# Antibody contacts on an antibiotic biosynthesis monooxygenase

A glutamate projects from a leucine-rich helix at this site on an antibiotic biosynthesis monooxygenase from Actinomycetes, beside exposed strands and loops. The binder is an antibody Fv, numbered sequentially along each chain. All structures and shifts in binding come from computation and have not been checked experimentally.

Target sequence: MVVFVNRLVLTGSAAELEQRYAKVADFMRAQDGIIRYRLLRSRKDPSVYFNVAEWTDQERFDRALKDPRFRSLLAPVLEVVTGEPYVTDVVLAGEAVQVG

Starting Fv: VH: EVQLQESGPSLVKPSQTLSLTCSVTGDSVKDYLWSWIRKFPGNKLEYMGYITIYGSTRYHPSLKSRISITRDTSKNQYYLQLNSVTTEDTATYYCARGNLYYWGQGTSVTVSS VL: DIVLTQSPATLSVTPGDSVSLSCRASQSIFFLLHWYQQKSHESPRLLIKYADSLLSGIPSRFSGSGSGTDFTLSINSVETEDFGMYFCQQPYSTNHTFGGGTKLEIK

A model of the two together, with the target as the first chain:
Amino acid sequence: MVVFVNRLVLTGSAAELEQRYAKVADFMRAQDGIIRYRLLRSRKDPSVYFNVAEWTDQERFDRALKDPRFRSLLAPVLEVVTGEPYVTDVVLAGEAVQVG
Amino acid sequence: EVQLQESGPSLVKPSQTLSLTCSVTGDSVKDYLWSWIRKFPGNKLEYMGYITIYGSTRYHPSLKSRISITRDTSKNQYYLQLNSVTTEDTATYYCARGNLYYWGQGTSVTVSS
Amino acid sequence: DIVLTQSPATLSVTPGDSVSLSCRASQSIFFLLHWYQQKSHESPRLLIKYADSLLSGIPSRFSGSGSGTDFTLSINSVETEDFGMYFCQQPYSTNHTFGGGTKLEIK
């Protein structure tokens, strides 16, 4: 499993980012290997968002990125943000423990 | 259409603070991220940092201790301060809107005794 | 930082020649590369965004190609107004970086 984490900074409208990102997310949800995604907004600094997407492996993530439809959907998003992307490995994970 | 214009001194002495103003027309400074870039002699470009639509800032690590970017939304302006300048800060300074599609004309600054 | 390496540093041509300018990134930046022109005493002017998307008002003799780490700006039949500096720039990360430039000059 690889986790893509991208720290995004608004260069334009937050509403435009969220609308345009939703279209990218619809594409990504249909791709082989996607596990889950979240677009998060910092409470401390509302200019800052985090895109967190979990993929089964690097190969499937790379395949989704190379699809021409991904590029056409991503380009409008890039008009309103700048990013700092990281592809990461999971080094510690866990689930909530039920408490009675 | 957005237009940006830099203003400030053309000559600054070493150890002083360089202060520049970017005046913006066509857009409101409050609605976008705004950047400062400089071009050294020999044509090397350096992205210096930015101020966000909510007023937070981020700076190039090599400048972090010396640089300040601020804005005044009522004047539709944003500013660069660079402290403790040396001759290596001699450059043409540009302001630019967030995605760097729109640049100012540039202002030449020489740091010399 | 993502290093962008432009080559050649200088390109001497006669008007009417066709040329290609190279920009190579130190890591994959996908299609996230912009090309700028800067003439003497002017600010940088964006020509091409996202490797191959020509901006409105830029002559069709300019084109861009590439992805990943290798990018090319092409000028088909150079005109006298095209002489000047050309820079690539990556918007892939918030630490935006620029190439060292290619000077296009008259032979």
């Amino acid at each position: 499993m690889v986790v893509f984490v991208n720290r995004l900074v608004l260069t334009g409208s937050a509403a435009e980012l969220e609308q345009r990102y939703a279209k990218v997310a619809d594409f990504m949800r249909a791709q082989d290997g996607i596990i889950r995604y979240r677009l998060l907004r910092s409470r401390k600094d509302p200019s800052v968002y985090f895109n967190v997407a979990e993929w089964t492996d690097q190969e499937r993530f790379d395949r989704a990125l190379k699809d021409p439809r991904f590029r056409s959907l991503l380009a409008p998003v890039l008009e309103v943000v700048t990013g700092e992307p990281y592809v990461t490995d999971v080094v510690l994970a866990g689930e909530a423990v039920q408490v009675g | 259409e957005v237009q940006l214009q830099e203003s400030g001194p053309s000559l600054v002495k070493p150890s002083q603070t360089l202060s520049l103003t970017c005046s913006v027309t066509g857009d409101s400074v409050k609605d976008y991220l705004w950047s400062w870039i400089r071009k050294f002699p020999g044509n090397k470009l350096e992205y210096m940092g930015y101020i966000t639509i909510y007023g937070s800032t981020r700076y190039h690590p090599s400048l972090k201790s010396r640089i300040s970017i601020t804005r005044d939304t009522s004047k539709n302006q944003y500013y660069l301060q660079l402290n403790s300048v040396t001759t290596e800060d001699t450059a043409t300074y540009y302001c630019a809107r967030g995605n760097l599609y729109y640049w100012g004309q540039g202002t030449s600054v020489t740091v010399s005794s | 930082d993502i290093v962008l390496t432009q080559s050649p540093a200088t390109l001497s041509v006669t008007p009417g020649d066709s040329v290609s300018l190279s920009c190579r990134a130190s890591q994959s930046i996908f299609f996230l590369l912009h090309w700028y022109q800067q003439k003497s005493h002017e600010s940088p002017r964006l020509l091409i965004k996202y490797a191959d998307s020509l901006l409105s008002g830029i002559p069709s003799r300019f084109s861009g190609s590439g992805s990943g780490t290798d990018f090319t700006l092409s000028i088909n039949s150079v005109e006298t107004e095209d002489f000047g500096m050309y820079f690539c720039q990556q918007p892939y990360s918030t630490n935006h970086t620029f190439g060292g430039g290619t000077k296009l000059e008259i032979k």

Each design is compared with its parent, the best design up to that point.

## The charged helix and neighbouring loops

The first design combines light-chain D52E and P91D. Light-chain Asp52 forms a salt bridge with target Arg71, while Pro91 grazes target Thr82. The design ranks lower. The longer glutamate keeps the bridge and the new aspartate finds no firm partner, so an uncompensated charge may be the cost.

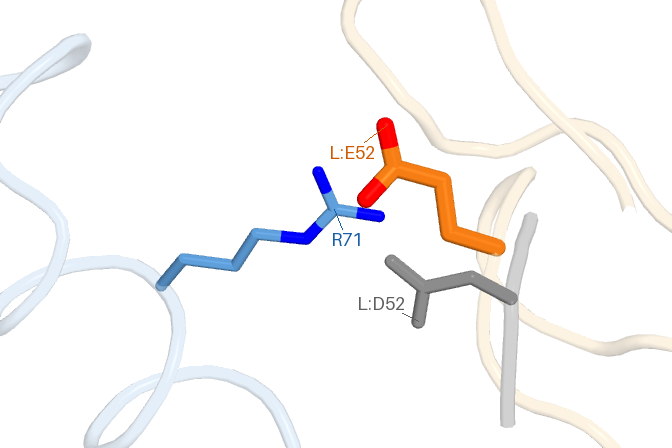
Light-chain D52E beside target Arg71, with the old side chain gray, the new one orange and the target blue. Throughout, dashed lines are the polar contacts of just the one model drawn; some don't hold up in repeat predictions, and the text doesn't count them.

Heavy-chain Y50V and Y101H replace tyrosines that rest on target Val9 and hydrogen-bond to target Glu79, respectively. Predicted affinity is far lower. No reliable pose emerges, although the smaller side chains plausibly leave gaps.

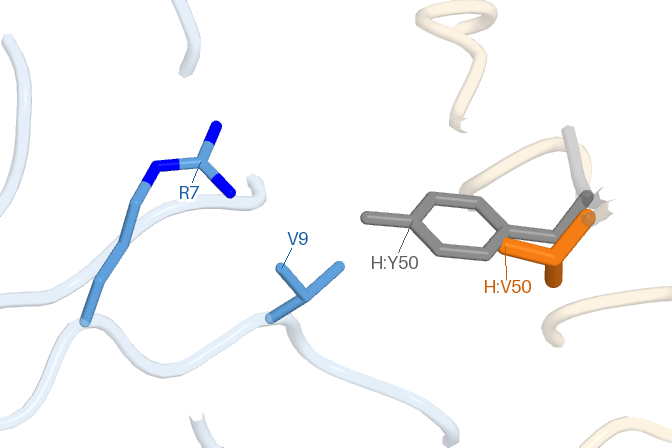
Heavy-chain Y50V, overlaid on the parent's pose, with target Arg7 and Val9.

Heavy-chain Y101H next accompanies light-chain K49R, at a framework lysine that also engages target Glu79. This pair ranks worse. Arginine preserves the salt bridge, but histidine makes no lasting contact and light-chain Tyr50 loses its hydrogen bond to Glu79. Charge pairing alone may not satisfy this carboxylate.

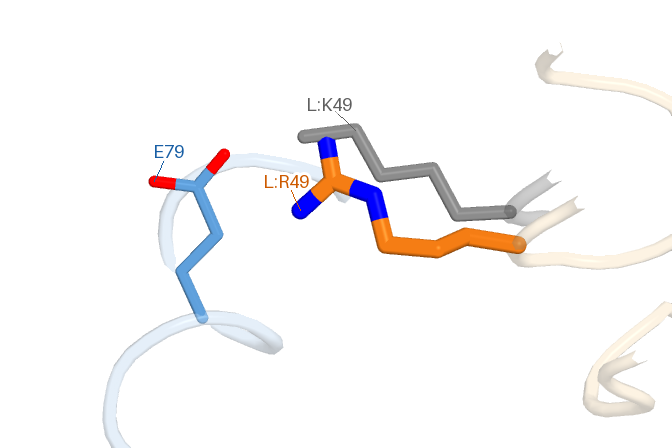
Light-chain K49R beside target Glu79.

Heavy-chain Y32K and G98S alter residues that skim target Thr11, with the tyrosine also near Gly12. They are expected to reduce affinity. Serine now sits against Thr11 and lysine stays peripheral; the contacts do not explain the decline.

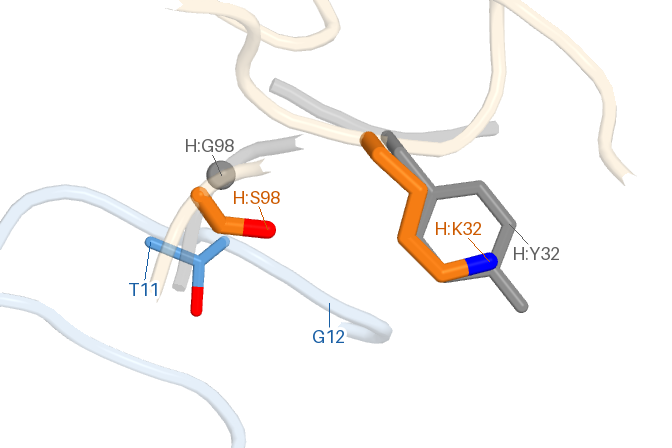
Heavy-chain Y32K and G98S near target Thr11 and Gly12.

In CDR-H2, heavy-chain Y50F, Y54M and S56Y change the ring on target Val9 and the hydrogen-bond partners of target Arg41 and Asp45. The design ranks much lower. Its binding geometry is uncertain, but lost hydrogen bonds and crowding near Asp45 are possible causes.

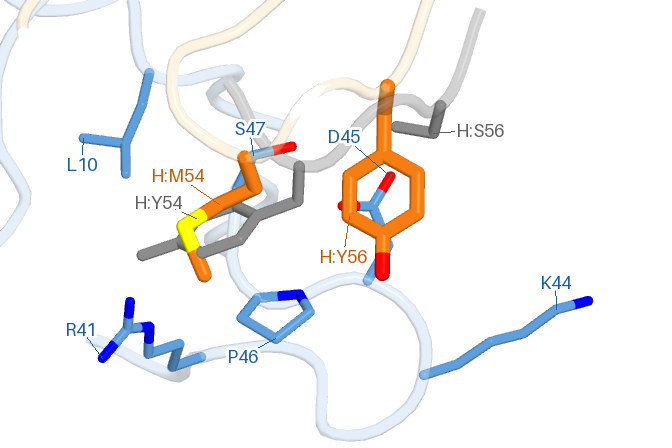
Heavy-chain Y54M and S56Y with target Leu10, Arg41 and Lys44 through Ser47.

Heavy-chain Y50F returns with S56P, again at the contacts with target Val9 and Asp45. Predicted affinity falls sharply, and the complex cannot be modelled with confidence. Both replacements remove a hydroxyl, and proline may also distort the binder loop.

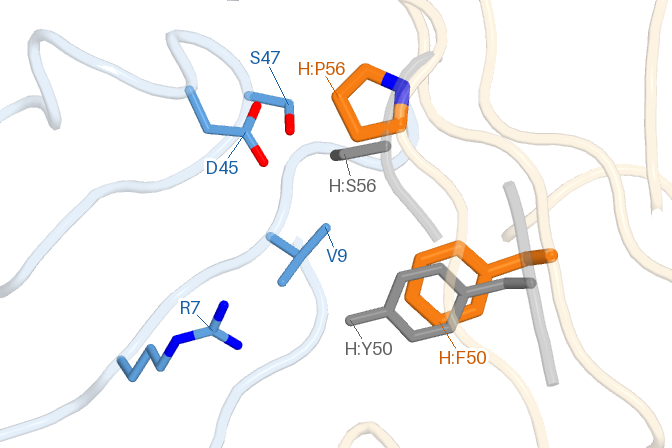
Heavy-chain S56P and Y50F with target Arg7, Val9, Asp45 and Ser47.

Heavy-chain L33V shortens a leucine lying on target Thr11, and light-chain F31Y adds a hydroxyl to a ring among target Arg71, Leu74 and Leu78. The result ranks far worse, without a dependable pose. The hydroxyl may suit this largely nonpolar patch poorly, though its effect is not isolated.

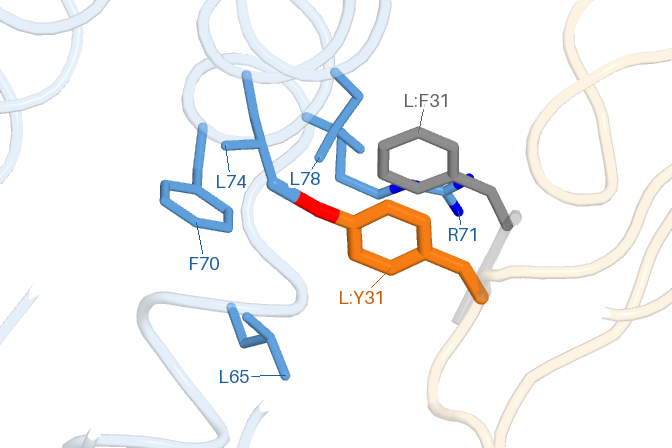
Light-chain F31Y among target Leu65, Phe70, Arg71, Leu74 and Leu78.

Heavy-chain Y54L and Y101R, with light-chain Y92H, replace tyrosines contacting target Arg41, Glu79 and Pro85, respectively. A large reduction in affinity is expected. The pose is unresolved, so the loss of ring packing and hydrogen bonds is only a tentative explanation.

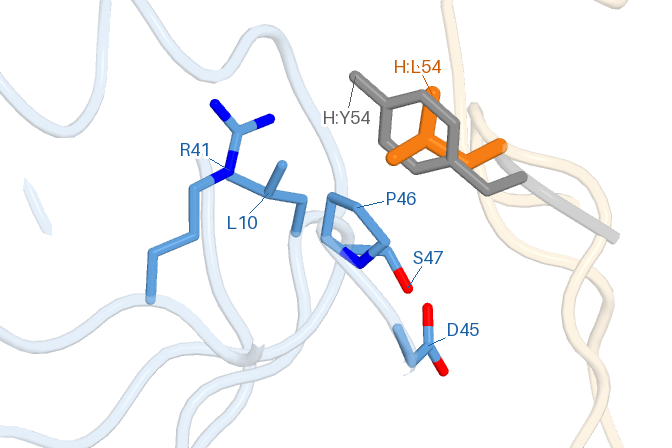
Heavy-chain Y54L near target Leu10, Arg41, Asp45, Pro46 and Ser47.

## The exposed strands and their flanks

Light-chain S93N and T94Q lie in CDR-L3, where serine brushes target Thr82 and Gly83, and threonine rests on Thr82 and pairs with the Gly83 backbone. The design ranks higher and replaces the starting Fv as the parent. Asparagine meets target Glu84. Glutamine keeps the backbone pairing, reaches target Val9, and hydrogen-bonds to the target's Arg7 side chain and the Arg7 and Thr82 backbones. Its long, neutral amide probably suits the exposed strands, although either replacement could contribute.

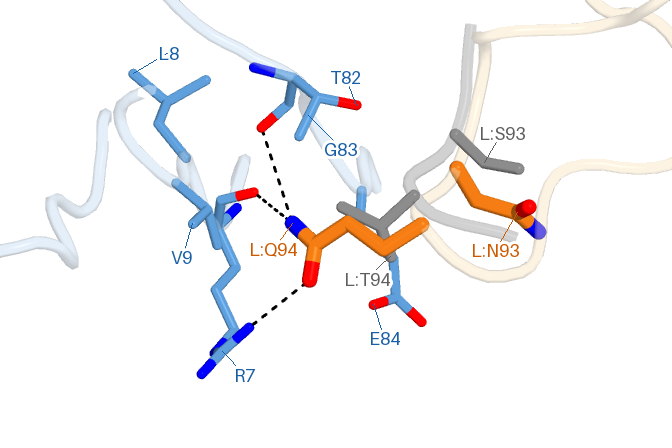
Light-chain T94Q and S93N with target Arg7 through Val9 and Thr82 through Glu84.

Heavy-chain Y50R and R58S replace the ring on target Val9 and an arginine that pairs with target Glu84 while lying close to Arg7. Predicted affinity is lower. The packing and salt bridge disappear, as do the bonds from light-chain Gln94 to Arg7. The new arginine also approaches Arg7, so repulsion probably persists.

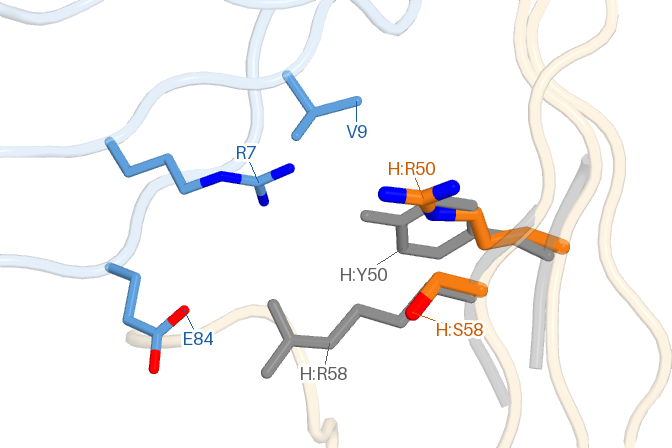
Heavy-chain Y50R and R58S with target Arg7, Val9 and Glu84.

Light-chain F30G, L32V and H96Y change a contact with target Leu65 and marginal ones with Leu78 and Thr82, respectively. The ranking is essentially unchanged, and the parent stays. Valine meets Leu78, and tyrosine both lies against Thr82 and hydrogen-bonds to it. These gains may offset losses that include the Leu65 contact.

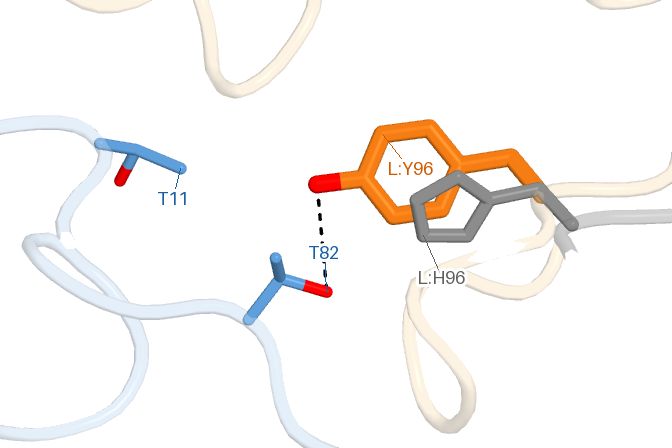
Light-chain H96Y with target Thr11 and Thr82.

Light-chain Y50K, N93Q and H96N follow. The parent's tyrosine covers target Leu78 and hydrogen-bonds to Glu79, its asparagine touches target Glu84, and its histidine grazes target Thr82. This design ranks far lower. Lysine gains a salt bridge to Glu79 but leaves Leu78, glutamine retains Glu84, and the new asparagine has no stable partner. An added charge seems a poor substitute for the ring.

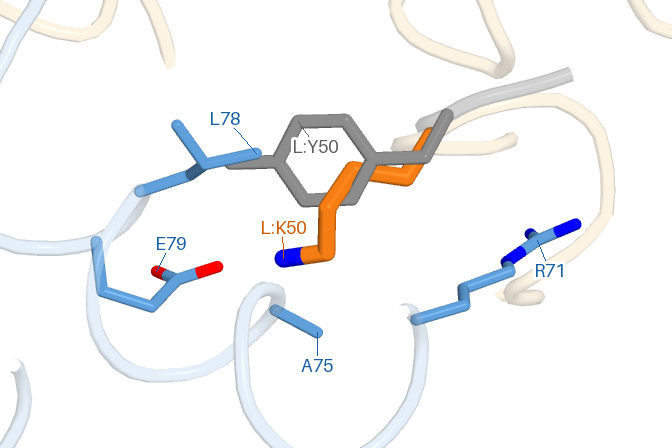
Light-chain Y50K against target Arg71, Ala75, Leu78 and Glu79.

Light-chain Y50N alters the same helix contact, alongside heavy-chain Y32F, near target Gly12, and heavy-chain T52K, at a hydrogen bond to target Ser47. The combination ranks worse. Phenylalanine settles on Gly12, while lysine pairs with target Asp45 but nears the positive Arg7. Asparagine loses target Leu78 and Glu79, and heavy-chain Arg58 releases target Glu84. These losses likely outweigh the gains.

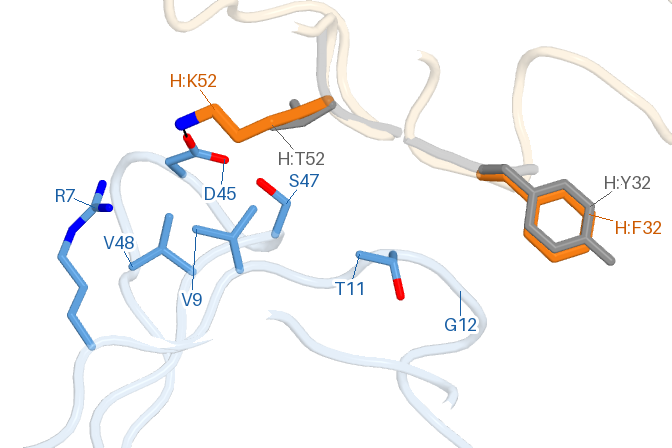
Heavy-chain T52K and Y32F with target Arg7, Val9, Gly12, Asp45 and Ser47.

## The glycine loop, helix face and aspartate loop

Heavy-chain I53Q, at an isoleucine against target Leu10 and Gly12, is paired with light-chain H96Y, at the faint contact with target Thr82. The pair is expected to enhance affinity and is carried forward. Glutamine hydrogen-bonds to the Gly12 backbone, and tyrosine again engages Thr82 through packing and a hydrogen bond. Both appear to reach exposed polar groups, but neither is tested alone.

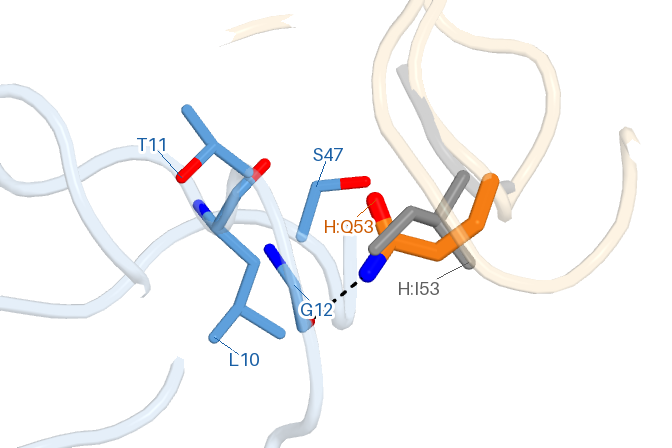
Heavy-chain I53Q with target Leu10, Thr11, Gly12 and Ser47.

Heavy-chain V29I, at a position without persistent target contact, accompanies light-chain L32I and P91A, where the old residues only brush target Leu78 and Thr82. Predicted affinity is higher, making this the parent. Light-chain Ile32 fits against Leu78, while the other two add no direct contact. Heavy-chain Leu33 also gains target Val9, suggesting a subtle improvement in overall fit.

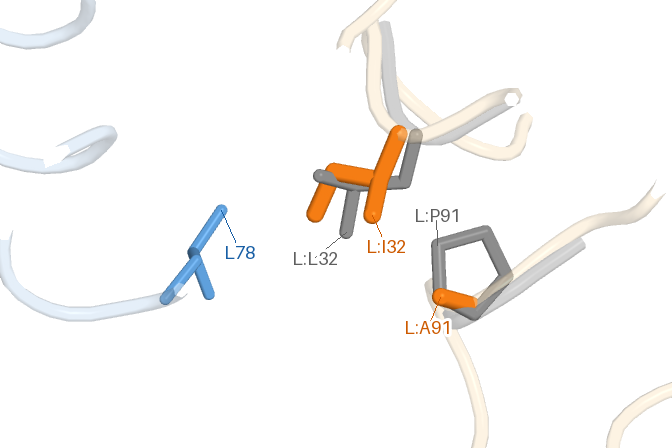
Light-chain L32I and P91A with target Leu78.

Heavy-chain Y101F removes the hydroxyl bonded to target Glu79, and light-chain A91N enlarges a residue bordering target Thr82. The design ranks lower. Phenylalanine disengages from Glu79 and asparagine remains marginal, which suggests that the hydroxyl helps hold the ring in place.

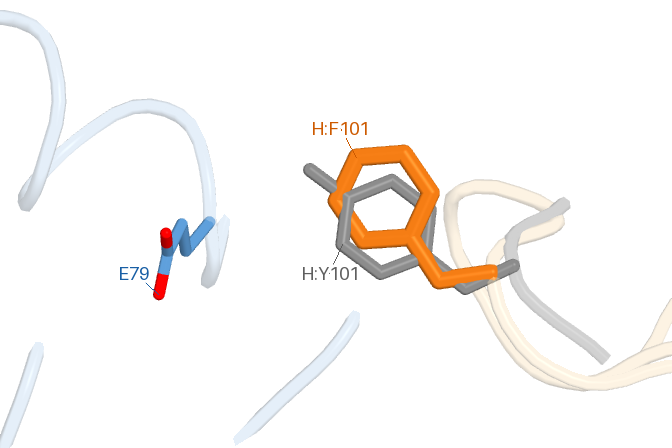
Heavy-chain Y101F beside target Glu79.

Heavy-chain S56N replaces a serine hydrogen-bonded to target Asp45 and Ser47, while light-chain A51P changes a residue just reaching target Arg71. Together they rank worse. Asparagine keeps Asp45 but not Ser47, and heavy-chain Leu33 loses target Val9 and Leu10. Either the larger amide or the rigid proline could disturb the fit.

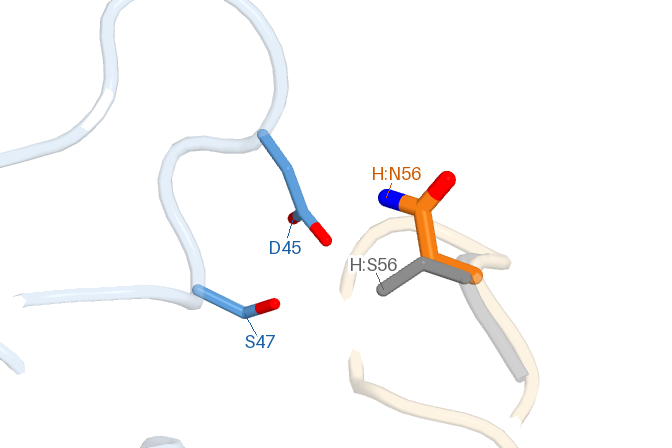
Heavy-chain S56N with target Asp45 and Ser47.

## The whole interface

The best design carries heavy-chain V29I and I53Q with light-chain L32I, P91A, S93N, T94Q and H96Y. It ranks far better than the starting Fv, and its interface is predicted with confidence.

Final Fv: VH: EVQLQESGPSLVKPSQTLSLTCSVTGDSIKDYLWSWIRKFPGNKLEYMGYITQYGSTRYHPSLKSRISITRDTSKNQYYLQLNSVTTEDTATYYCARGNLYYWGQGTSVTVSS VL: DIVLTQSPATLSVTPGDSVSLSCRASQSIFFILHWYQQKSHESPRLLIKYADSLLSGIPSRFSGSGSGTDFTLSINSVETEDFGMYFCQQAYNQNYTFGGGTKLEIK

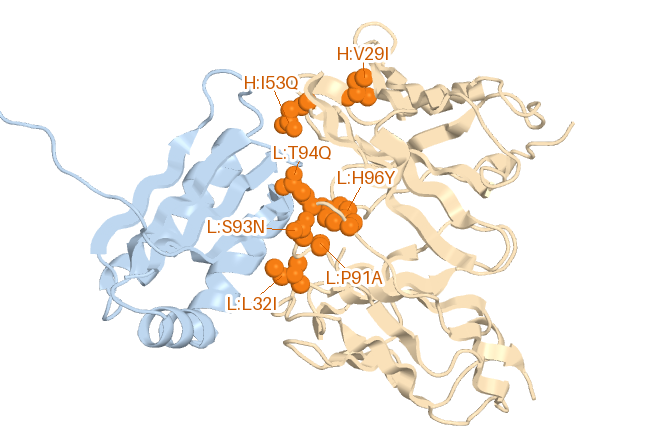
The final complex, with the target pale blue, the binder pale orange and side chains that differ from the start as orange spheres.

At the target helix, the predictions favor surrounding Glu79 with the hydroxyls of heavy-chain Tyr101 and light-chain Tyr50 and the charge of light-chain Lys49. Nonpolar light-chain Phe31 and Ile32 cover target Leu78. Along the strands, they favor a long amide at light-chain position 94, a tyrosine at light-chain 96 and a small nonpolar residue at light-chain 91, with heavy-chain Tyr50 on target Val9. Around the target loops, they favor neutral hydrogen-bonding groups: heavy-chain Thr52, Gln53, Tyr54 and the compact Ser56.

The predictions disfavor replacing the contacting tyrosines, introducing positive side chains near target Arg7, and giving up ring packing for a salt bridge. Because every design changes several residues, these preferences at individual positions remain inferences.